Mutations in a minibinder against a Microbacterium DUF5655 protein

The starting design is a helical minibinder of 64 residues that rests its first and third helices against a DUF5655 domain-containing protein from an unclassified Microbacterium. Every structure and binding effect described here comes from a computer model's assessment of the interface, not from measurement.

Target sequence, possibly one domain of the protein: MDQEPTVEQYLDGKSPEVVALYDRFIELAEGCGPFIYSVNKSAITIKGTRRGFAGVVPGDDHLRGYLDLTRAIGADPRIQRSAPYESRLFVNYFRVTSLDEMDDTFAQWLAEAYEVGRGAHLAGPKQR

Starting design: MSVDELYRELVREIREAAKGLPKREDFVRELRKLYEKYRGSPVAKSFLRGVLARILRKIARAKQ

Structure prediction before any mutation:
């Protein structure tokens, strides 16, 4: 039985600045509500009650990752690309190098992703 | 207990544990109690461990 990597292993050897970027991301995610970690070889992923909604990979001098939203995030230097993903979803890949980039706008994107994690996109507008 | 009910309970208990606490170390102590209470729940354990780890890293950075 293979062991899945741990968050600690992903952070091992990373600069204090990168660890702070990771912790800022997690702090914003915690602000949306509870979630569980599903850490694998590709990323530190986090899941809401219905599905995963985001993942991050600490780099040497940056934090990269993705957010699953019901829309593509428009032009923004933090968003590297967006692509259709599953029905009704878009995966939005991000890269940040400073705490200031994880601002209120970034927090709003993460809140949208959290709602995907709760499965809100499946309940859609039909709940008038 | 559904996962939705568990999540609501966790939010309530974490909020209560943080209430009126002046220092992060006091909050860590309360979170450890919650971790022990929920150690039989993989879902709660996963989340609480993450919160604890983040706060402990923040404390460690503040001491540098």
């Amino acid at each position: 039985m293979d062991q899945e990597p741990t968050v600690e292993q992903y952070l091992d050897g990373k600069s204090p600045e990168v660890v702070a970027l990771y912790d800022r991301f997690i702090e914003l995610a915690e602000g949306c509500g509870p979630f569980i970690y599903s850490v694998n070889k590709s990323a530190i992923t986090i899941k809401g009650t219905r599905r995963g909604f985001a993942g991050v990979v600490p780099g040497d001098d940056h934090l990269r990752g993705y957010l699953d939203l019901t829309r593509a995030i428009g032009a923004d230097p933090r968003i590297q690309r967006s692509a259709p993903y599953e029905s009704r979803l878009f995966v939005n890949y991000f890269r940040v190098t400073s705490l200031d980039e994880m601002d209120d706008t970034f927090a709003q994107w993460l809140a949208e992703a959290y709602e995907v994690g709760r499965g809100a996109h499946l309940a859609g507008p039909k709940q008038r | 207990m559904s996962v939705d009910e568990l999540y609501r309970e966790l939010v309530r208990e974490i909020r209560e544990a943080a209430k009126g606490l002046p220092k992060r170390e006091d909050f860590v102590r309360e979170l450890r109690k919650l971790y022990e209470k929920y150690r039989g729940s993989p879902v709660a354990k996963s989340f609480l461990r993450g919160v604890l780890a983040r706060i402990l890293r923040k404390i460690a950075r503040a001491k540098q």

On the binder's first helix, Tyr7 and Val11 meet the target's loop residue Pro34. On its third helix, Val43, Ser46 and Phe47 lie along the target's Pro34 to Tyr37, while Arg54, Arg57 and Arg61 face a target helix bearing Asp23, Glu27 and Glu30. All mutations are in the binder, and each candidate is made from and compared with the working design, the best so far.

Candidate 1. What follows from changing tyrosine 7 to leucine and arginine 61 to alanine? The tyrosine touches target Pro34 and Thr49; the arginine touches target Ala20 and forms a salt bridge with Asp23. Result: Predicted affinity is much lower. No reliable binding arrangement emerges, and the lost ring, the lost charge or both could be responsible.

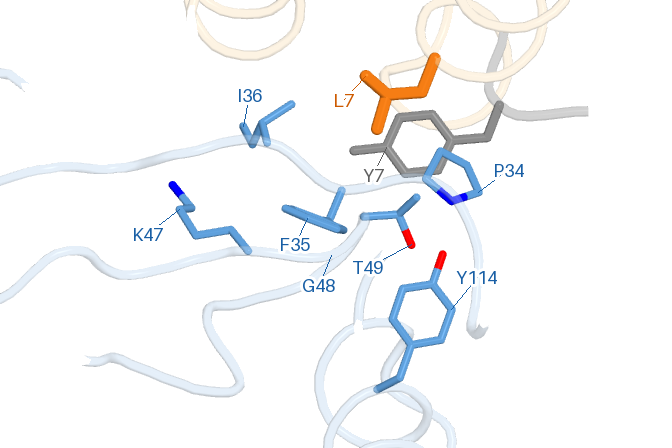
Tyrosine 7 to leucine near target Pro34 and Thr49, with the old side chain gray, the new one orange and target residues blue. Each close-up shows one of several predicted models, with close polar atoms joined by dashes; the text follows the consensus of the predictions, so the two can differ.

Candidate 2. How does the third helix respond to phenylalanine 47 to leucine with lysine 58 to arginine? The ring lies against target Glu30, Pro34 and Phe35, while the lysine only grazes target Glu27. Result: This candidate is predicted to bind far more weakly. Its placement is uncertain. Leucine may cover the loop less well, though neither mutation is tested alone.

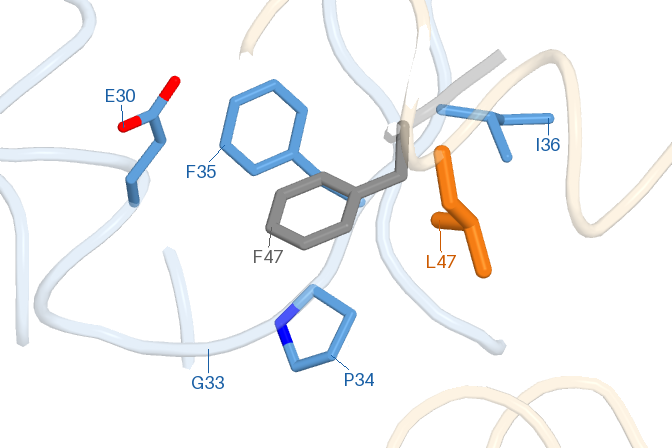
Phenylalanine 47 to leucine, overlaid on the earlier pose, near target Glu30, Pro34 and Phe35.

Candidate 3. What about arginine 54 to serine with arginine 61 to alanine? Binder Arg54 lies across target Asp23 and Ile26 and forms salt bridges with Glu27 and Glu30; binder Arg61 pairs with target Asp23. Result: The predicted effect is strongly negative. The model finds no dependable pose, plausibly because two positive charges facing an acidic helix are gone.

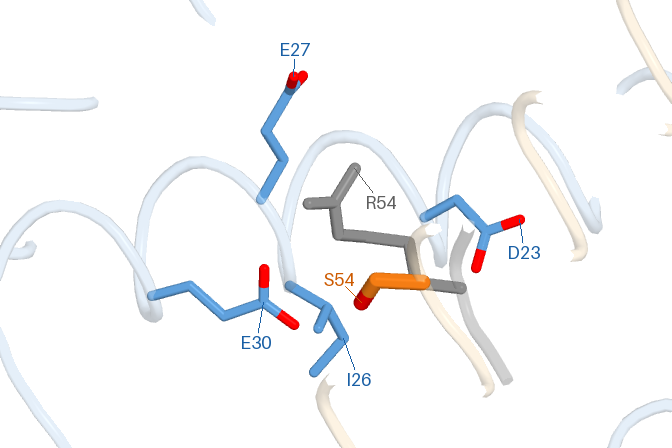
Arginine 54 to serine, overlaid on the earlier pose, near target Asp23, Ile26, Glu27 and Glu30.

Candidate 4. Binder Val43 touches target Ile36, and binder Gly50 brushes target Glu30 and Tyr37. What do valine 43 to alanine and glycine 50 to proline do? Result: The pair is predicted to be very harmful. The alanine still meets Ile36 and the proline meets Tyr37, but the binder shifts, and its Ser46 loses a hydrogen bond to the backbone of target Tyr37. Proline may distort the third helix, although the smaller residue at 43 could contribute.

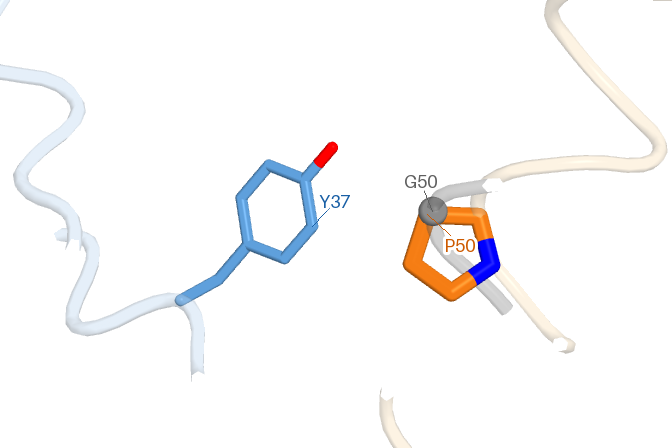
Glycine 50 to proline beside target Tyr37.

Candidate 5. What if tyrosine 7 to histidine, beside target Pro34 and Thr49, accompanies arginine 61 to tryptophan, beside target Ala20 and Asp23? Result: Much weaker binding is predicted. The new contacts cannot be trusted. Tryptophan cannot replace a salt bridge and histidine offers a smaller, more polar ring, so either might matter.

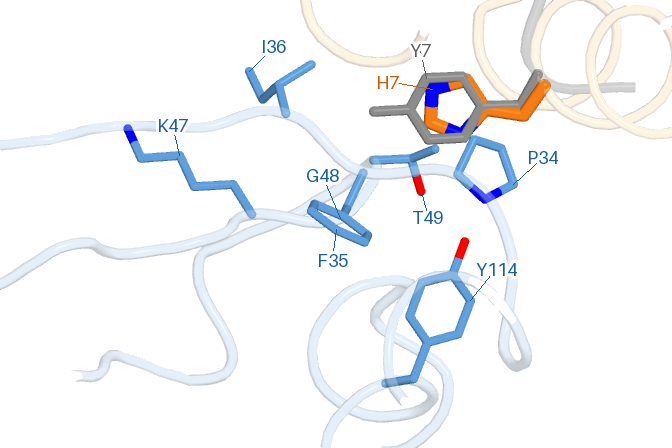
Tyrosine 7 to histidine near target Pro34, Phe35 and Thr49.

Candidate 6. Early in the first helix, binder Val3 and Asp4 scarcely reach target Thr49. How do valine 3 to leucine and aspartate 4 to glutamate fare? Result: Predicted affinity is higher, and both mutations enter the working design. Both new side chains rest against Thr49, and the glutamate adds a hydrogen bond to it and a salt bridge with target Arg118. Extra length probably closes a gap, though the credit cannot be divided.

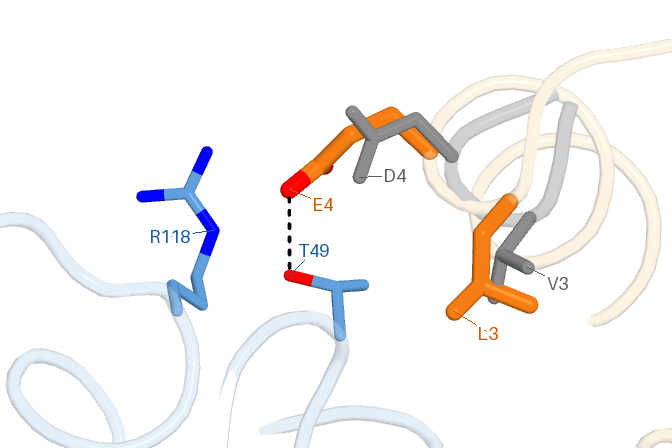
Valine 3 to leucine and aspartate 4 to glutamate near target Thr49 and Arg118.

Candidate 7. What does arginine 54 to lysine do on its own, where the arginine pairs with target Glu27 and Glu30? Result: Predicted affinity is far lower. The binder has no convincing placement despite keeping its charge. Arginine's broad guanidinium group can probably engage both carboxylates in a way that lysine's single amino group cannot.

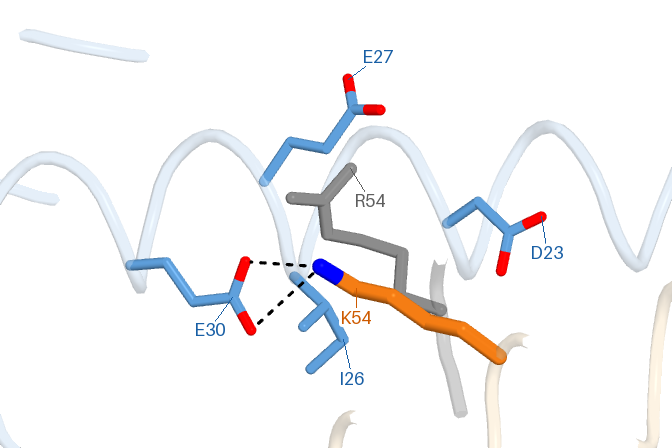
Arginine 54 to lysine near target Asp23, Ile26, Glu27 and Glu30.

Candidate 8. Binder Val43 sits on target Ile36, and binder Arg61 contacts target Ala20 and Asp23. What comes of valine 43 to isoleucine with arginine 61 to serine? Result: The binder is predicted to hold much more weakly. Isoleucine keeps the Ile36 contact, whereas serine makes no lasting contact with the target. The missing salt bridge is the likelier cause.

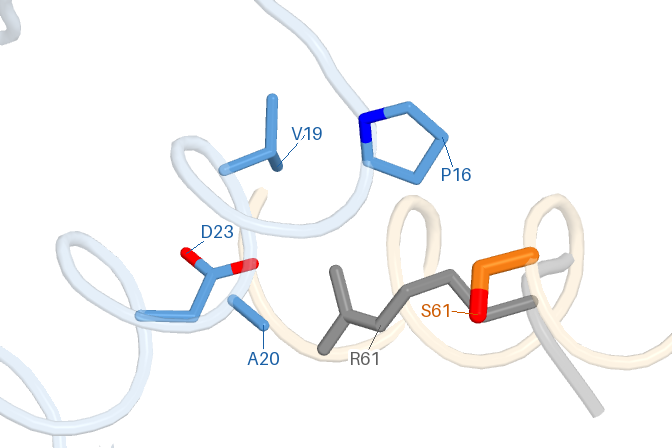
Arginine 61 to serine near target Val19, Ala20 and Asp23.

Candidate 9. What is the effect of phenylalanine 47 to leucine, at target Glu30, Pro34 and Phe35, together with arginine 54 to glutamate, at the salt bridges to target Glu27 and Glu30? Result: The combination is predicted to be severely harmful. No credible complex is found. Placing an acid among acids should cause repulsion, and losing the ring may add to the cost.

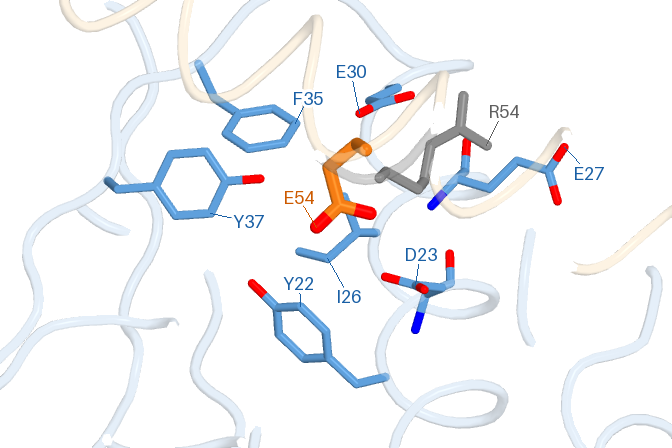
Arginine 54 to glutamate, overlaid on the earlier pose, near target Asp23, Glu27 and Glu30.

Candidate 10. How does arginine 54 to histidine fare alone, facing target Asp23, Ile26, Glu27 and Glu30? Result: The predicted effect is large and negative. The pose is unresolved. Histidine is shorter and mostly uncharged at neutral pH, so it probably cannot reproduce the arginine's salt bridges.

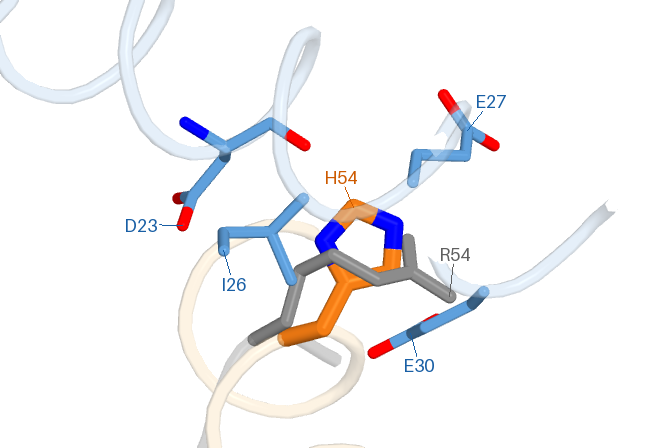
Arginine 54 to histidine, overlaid on the earlier pose, near target Ile26, Glu27 and Glu30.

Candidate 11. In the working design, Tyr7 touches target Pro34, Phe35 and Thr49. What happens with tyrosine 7 to asparagine? Result: This candidate is predicted to bind more tightly and becomes the working design. Asparagine retains only the Pro34 contact, so the contacts do not explain the gain.

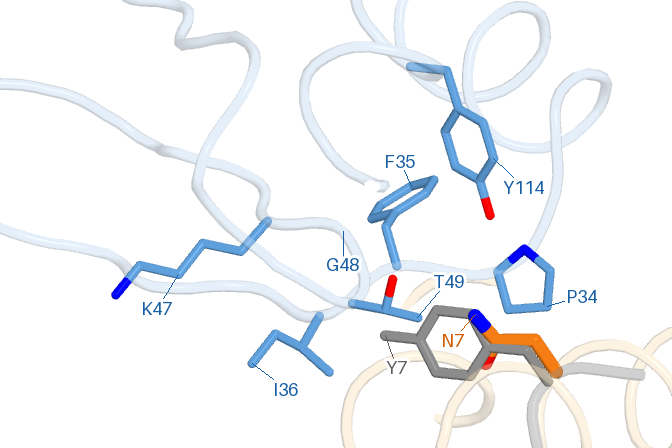
Tyrosine 7 to asparagine near target Pro34, Phe35 and Thr49.

Candidate 12. On the third helix, binder Ala53 has no regular target partner, while Arg57 touches target Leu11 and forms a salt bridge with target Asp23. What do alanine 53 to isoleucine and arginine 57 to leucine bring? Result: Predicted affinity is much lower. The model cannot place the binder reliably. Losing the charge pair is a plausible cause, though added bulk at 53 is not ruled out.

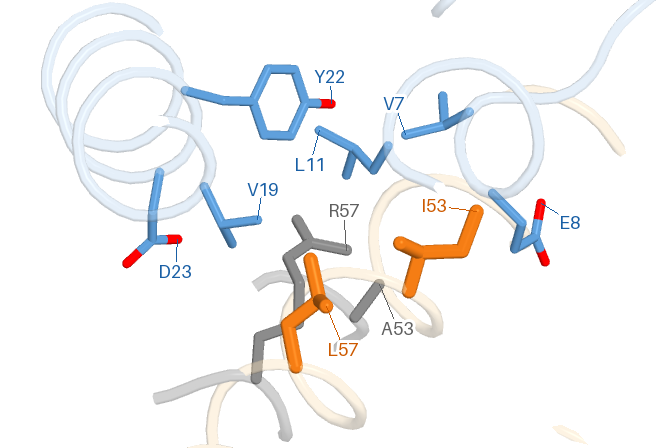
Alanine 53 to isoleucine and arginine 57 to leucine near target Leu11, Tyr22 and Asp23.

Candidate 13. What about valine 43 to methionine with phenylalanine 47 to valine? The old valine meets target Ile36, and the ring meets target Glu30, Pro34 and Phe35. Result: Together they are predicted to be very harmful. No clear pose remains. As in candidates 2 and 9, removal of the ring is a suspect, but a second mutation again prevents firm attribution.

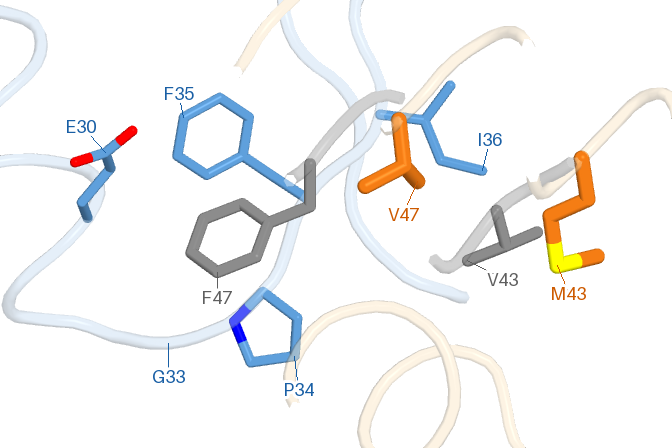
Valine 43 to methionine and phenylalanine 47 to valine near target Pro34, Phe35 and Ile36.

Candidate 14. Binder Asn7 touches target Pro34, and binder Val51, on the third helix, touches target Glu30. What follows from asparagine 7 to phenylalanine with valine 51 to methionine? Result: The predicted effect is positive, and the working design takes both mutations. The ring contacts target Pro34, Phe35, Ile36, Gly48 and Thr49, while methionine stays against Glu30. Binder Leu3 gains contact with target Ile36 as binder Ser46 loses it, and binder Glu4 gives up its hydrogen bond and salt bridge. Broader packing across both target loops may outweigh these losses, though methionine could also contribute.

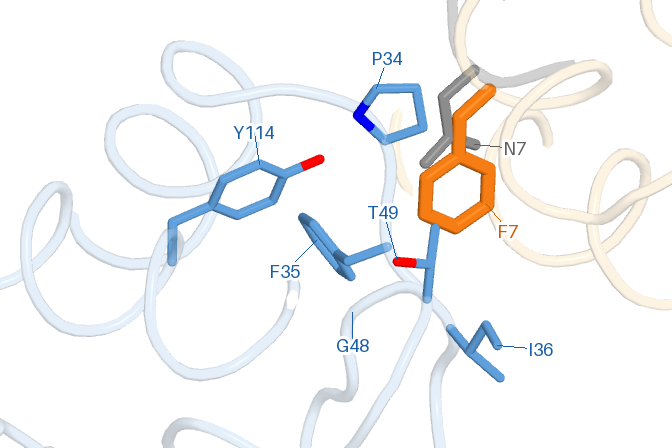
Asparagine 7 to phenylalanine near target Pro34, Phe35, Ile36, Gly48 and Thr49.

Candidate 15. How does phenylalanine 7 to tyrosine, on the target's Pro34 and Thr49 loops, combine with arginine 57 to glycine, at a salt bridge to target Asp23? Result: Far weaker binding is predicted. The binding geometry is uncertain. Tyrosine at 7 is compatible with a defined pose in earlier designs, so suspicion falls more on glycine, which removes a charge and may loosen the helix.

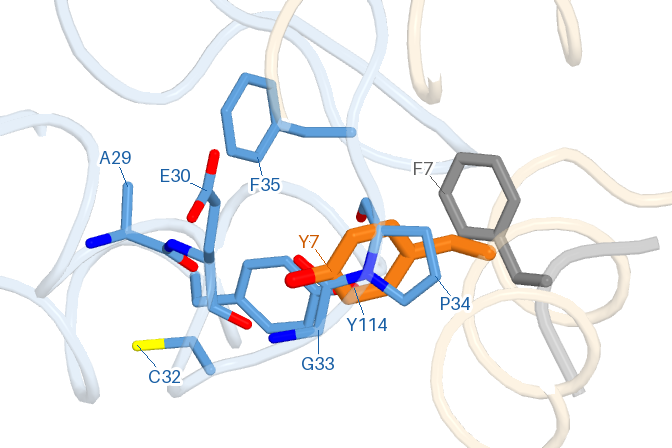
Phenylalanine 7 to tyrosine, overlaid on the earlier pose, near target Gly33, Pro34 and Phe35.

Candidate 16. What do phenylalanine 7 to histidine and arginine 54 to glutamine do? The ring spans the two target loops, and the arginine pairs with target Glu27 and Glu30. Result: Predicted affinity is sharply lower. There is no trustworthy pose to inspect. Neutral glutamine cannot form salt bridges, which fits the other losses at 54, although histidine may share the blame.

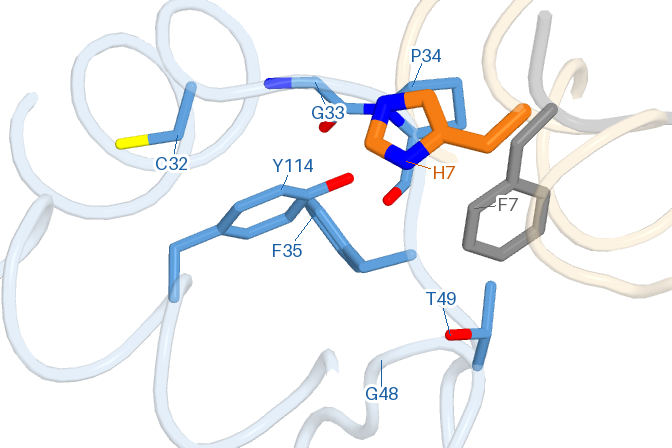
Phenylalanine 7 to histidine, overlaid on the earlier pose, near target Pro34, Gly48 and Thr49.

Candidate 17. Binder Phe7 covers both target loops, while binder Ser46 now only skims target Tyr37. What comes of phenylalanine 7 to threonine with serine 46 to glutamate? Result: A strongly negative effect is predicted. The glutamate touches target Ile36 and hydrogen-bonds to the Tyr37 backbone, but threonine reaches only target Pro34. Binder Leu3 and Val43 also lose target Ile36, and binder Glu4 loses target Thr49. Since the small asparagine is acceptable at 7, this wider loss of packing may matter more than size alone.

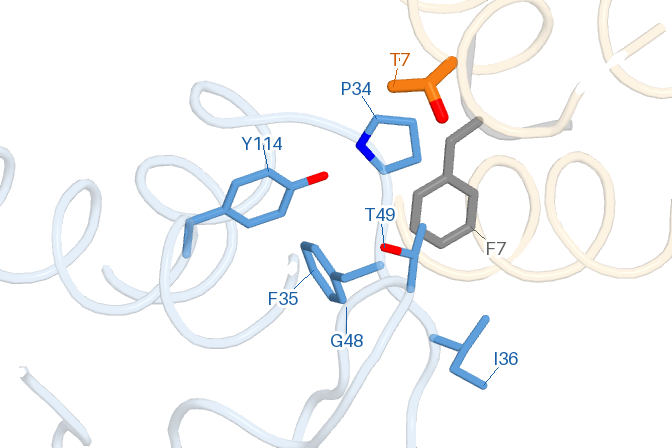
Phenylalanine 7 to threonine near target Pro34, Ile36 and Thr49.

Candidate 18. What happens with leucine 10 to phenylalanine, on the first helix, and phenylalanine 47 to tyrosine? Both old residues touch target Pro34, and the latter also meets target Glu30 and Phe35. Result: The candidate is predicted to bind much more weakly. Tyrosine adds a hydrogen bond to the backbone of target Glu30, but the binder shifts: its Phe10 finds no stable partner, and its Leu3 and Glu4 leave target Thr49. The binder's own Glu30 also approaches target Glu27. Lost packing and charge repulsion probably outweigh the new bond.

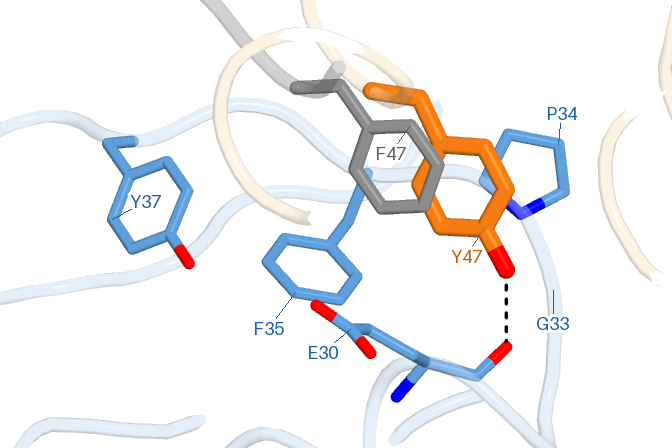
Phenylalanine 47 to tyrosine near target Glu30, Gly33, Pro34 and Phe35.

Candidate 19. Binder Glu4 rests on target Thr49, and binder Val43 on target Ile36. How do glutamate 4 to aspartate and valine 43 to isoleucine fare? Result: The pair is predicted to be harmless, with affinity about the same, and neither mutation is kept. Both contacts persist, and aspartate hydrogen-bonds to Thr49. The apparent tolerance of isoleucine suggests that the loss in candidate 8 comes mainly from removing binder Arg61.

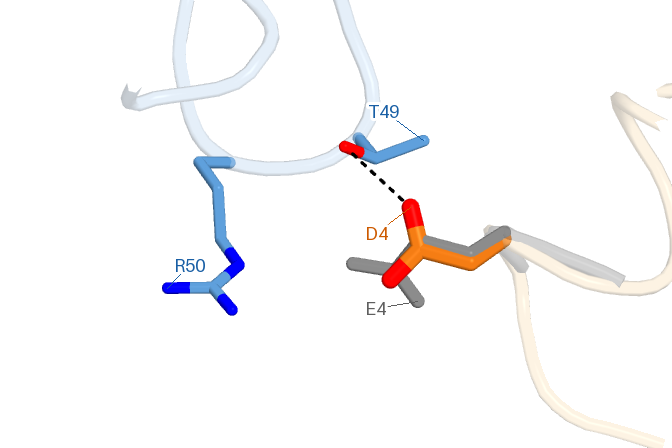
Glutamate 4 to aspartate near target Thr49 and Arg50.

The best design overall is candidate 14, whose interface is confidently modelled and whose predicted affinity is far higher than the starting design's. Relative to the start, it carries valine 3 to leucine, aspartate 4 to glutamate, tyrosine 7 to phenylalanine and valine 51 to methionine.

Final design: MSLEELFRELVREIREAAKGLPKREDFVRELRKLYEKYRGSPVAKSFLRGMLARILRKIARAKQ

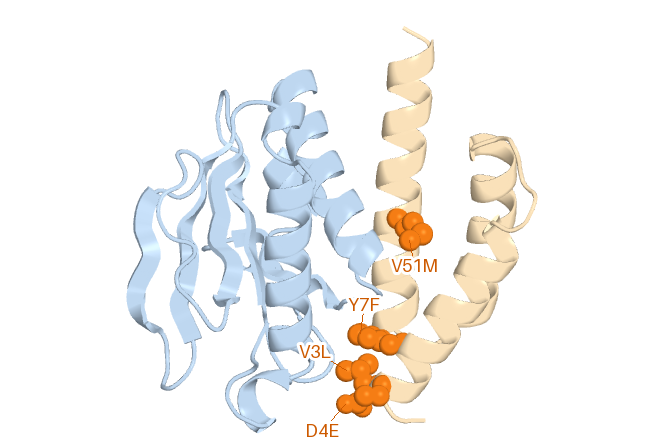
The final complex, with the target pale blue, the binder pale orange and side chains that differ from the start as orange spheres.

Against the target's acidic helix, the predictions favor arginines at binder positions 54, 57 and 61. The evidence is clearest for Arg54, which pairs with target Glu27 and Glu30 and which even lysine cannot replace. Binder Arg57 and Arg61 pair with target Asp23, and every candidate lacking either has much lower predicted affinity, although each also carries a second mutation. Binder Lys58 adds a salt bridge to target Glu27.

Against the target's Pro34 and Thr49 loops and neighboring Ile36, the predictions favor largely nonpolar packing: phenylalanine at binder position 47, leucine at 3, and valine or isoleucine at 43, with either acidic residue at 4. Phenylalanine at 7 with methionine at 51 is the best combination tried, though the asparagine result shows that a ring at 7 is not required. The predictions argue against removing the three arginines, replacing binder Phe47, or introducing proline or glycine into the third helix, with the last two cautions resting on paired mutations.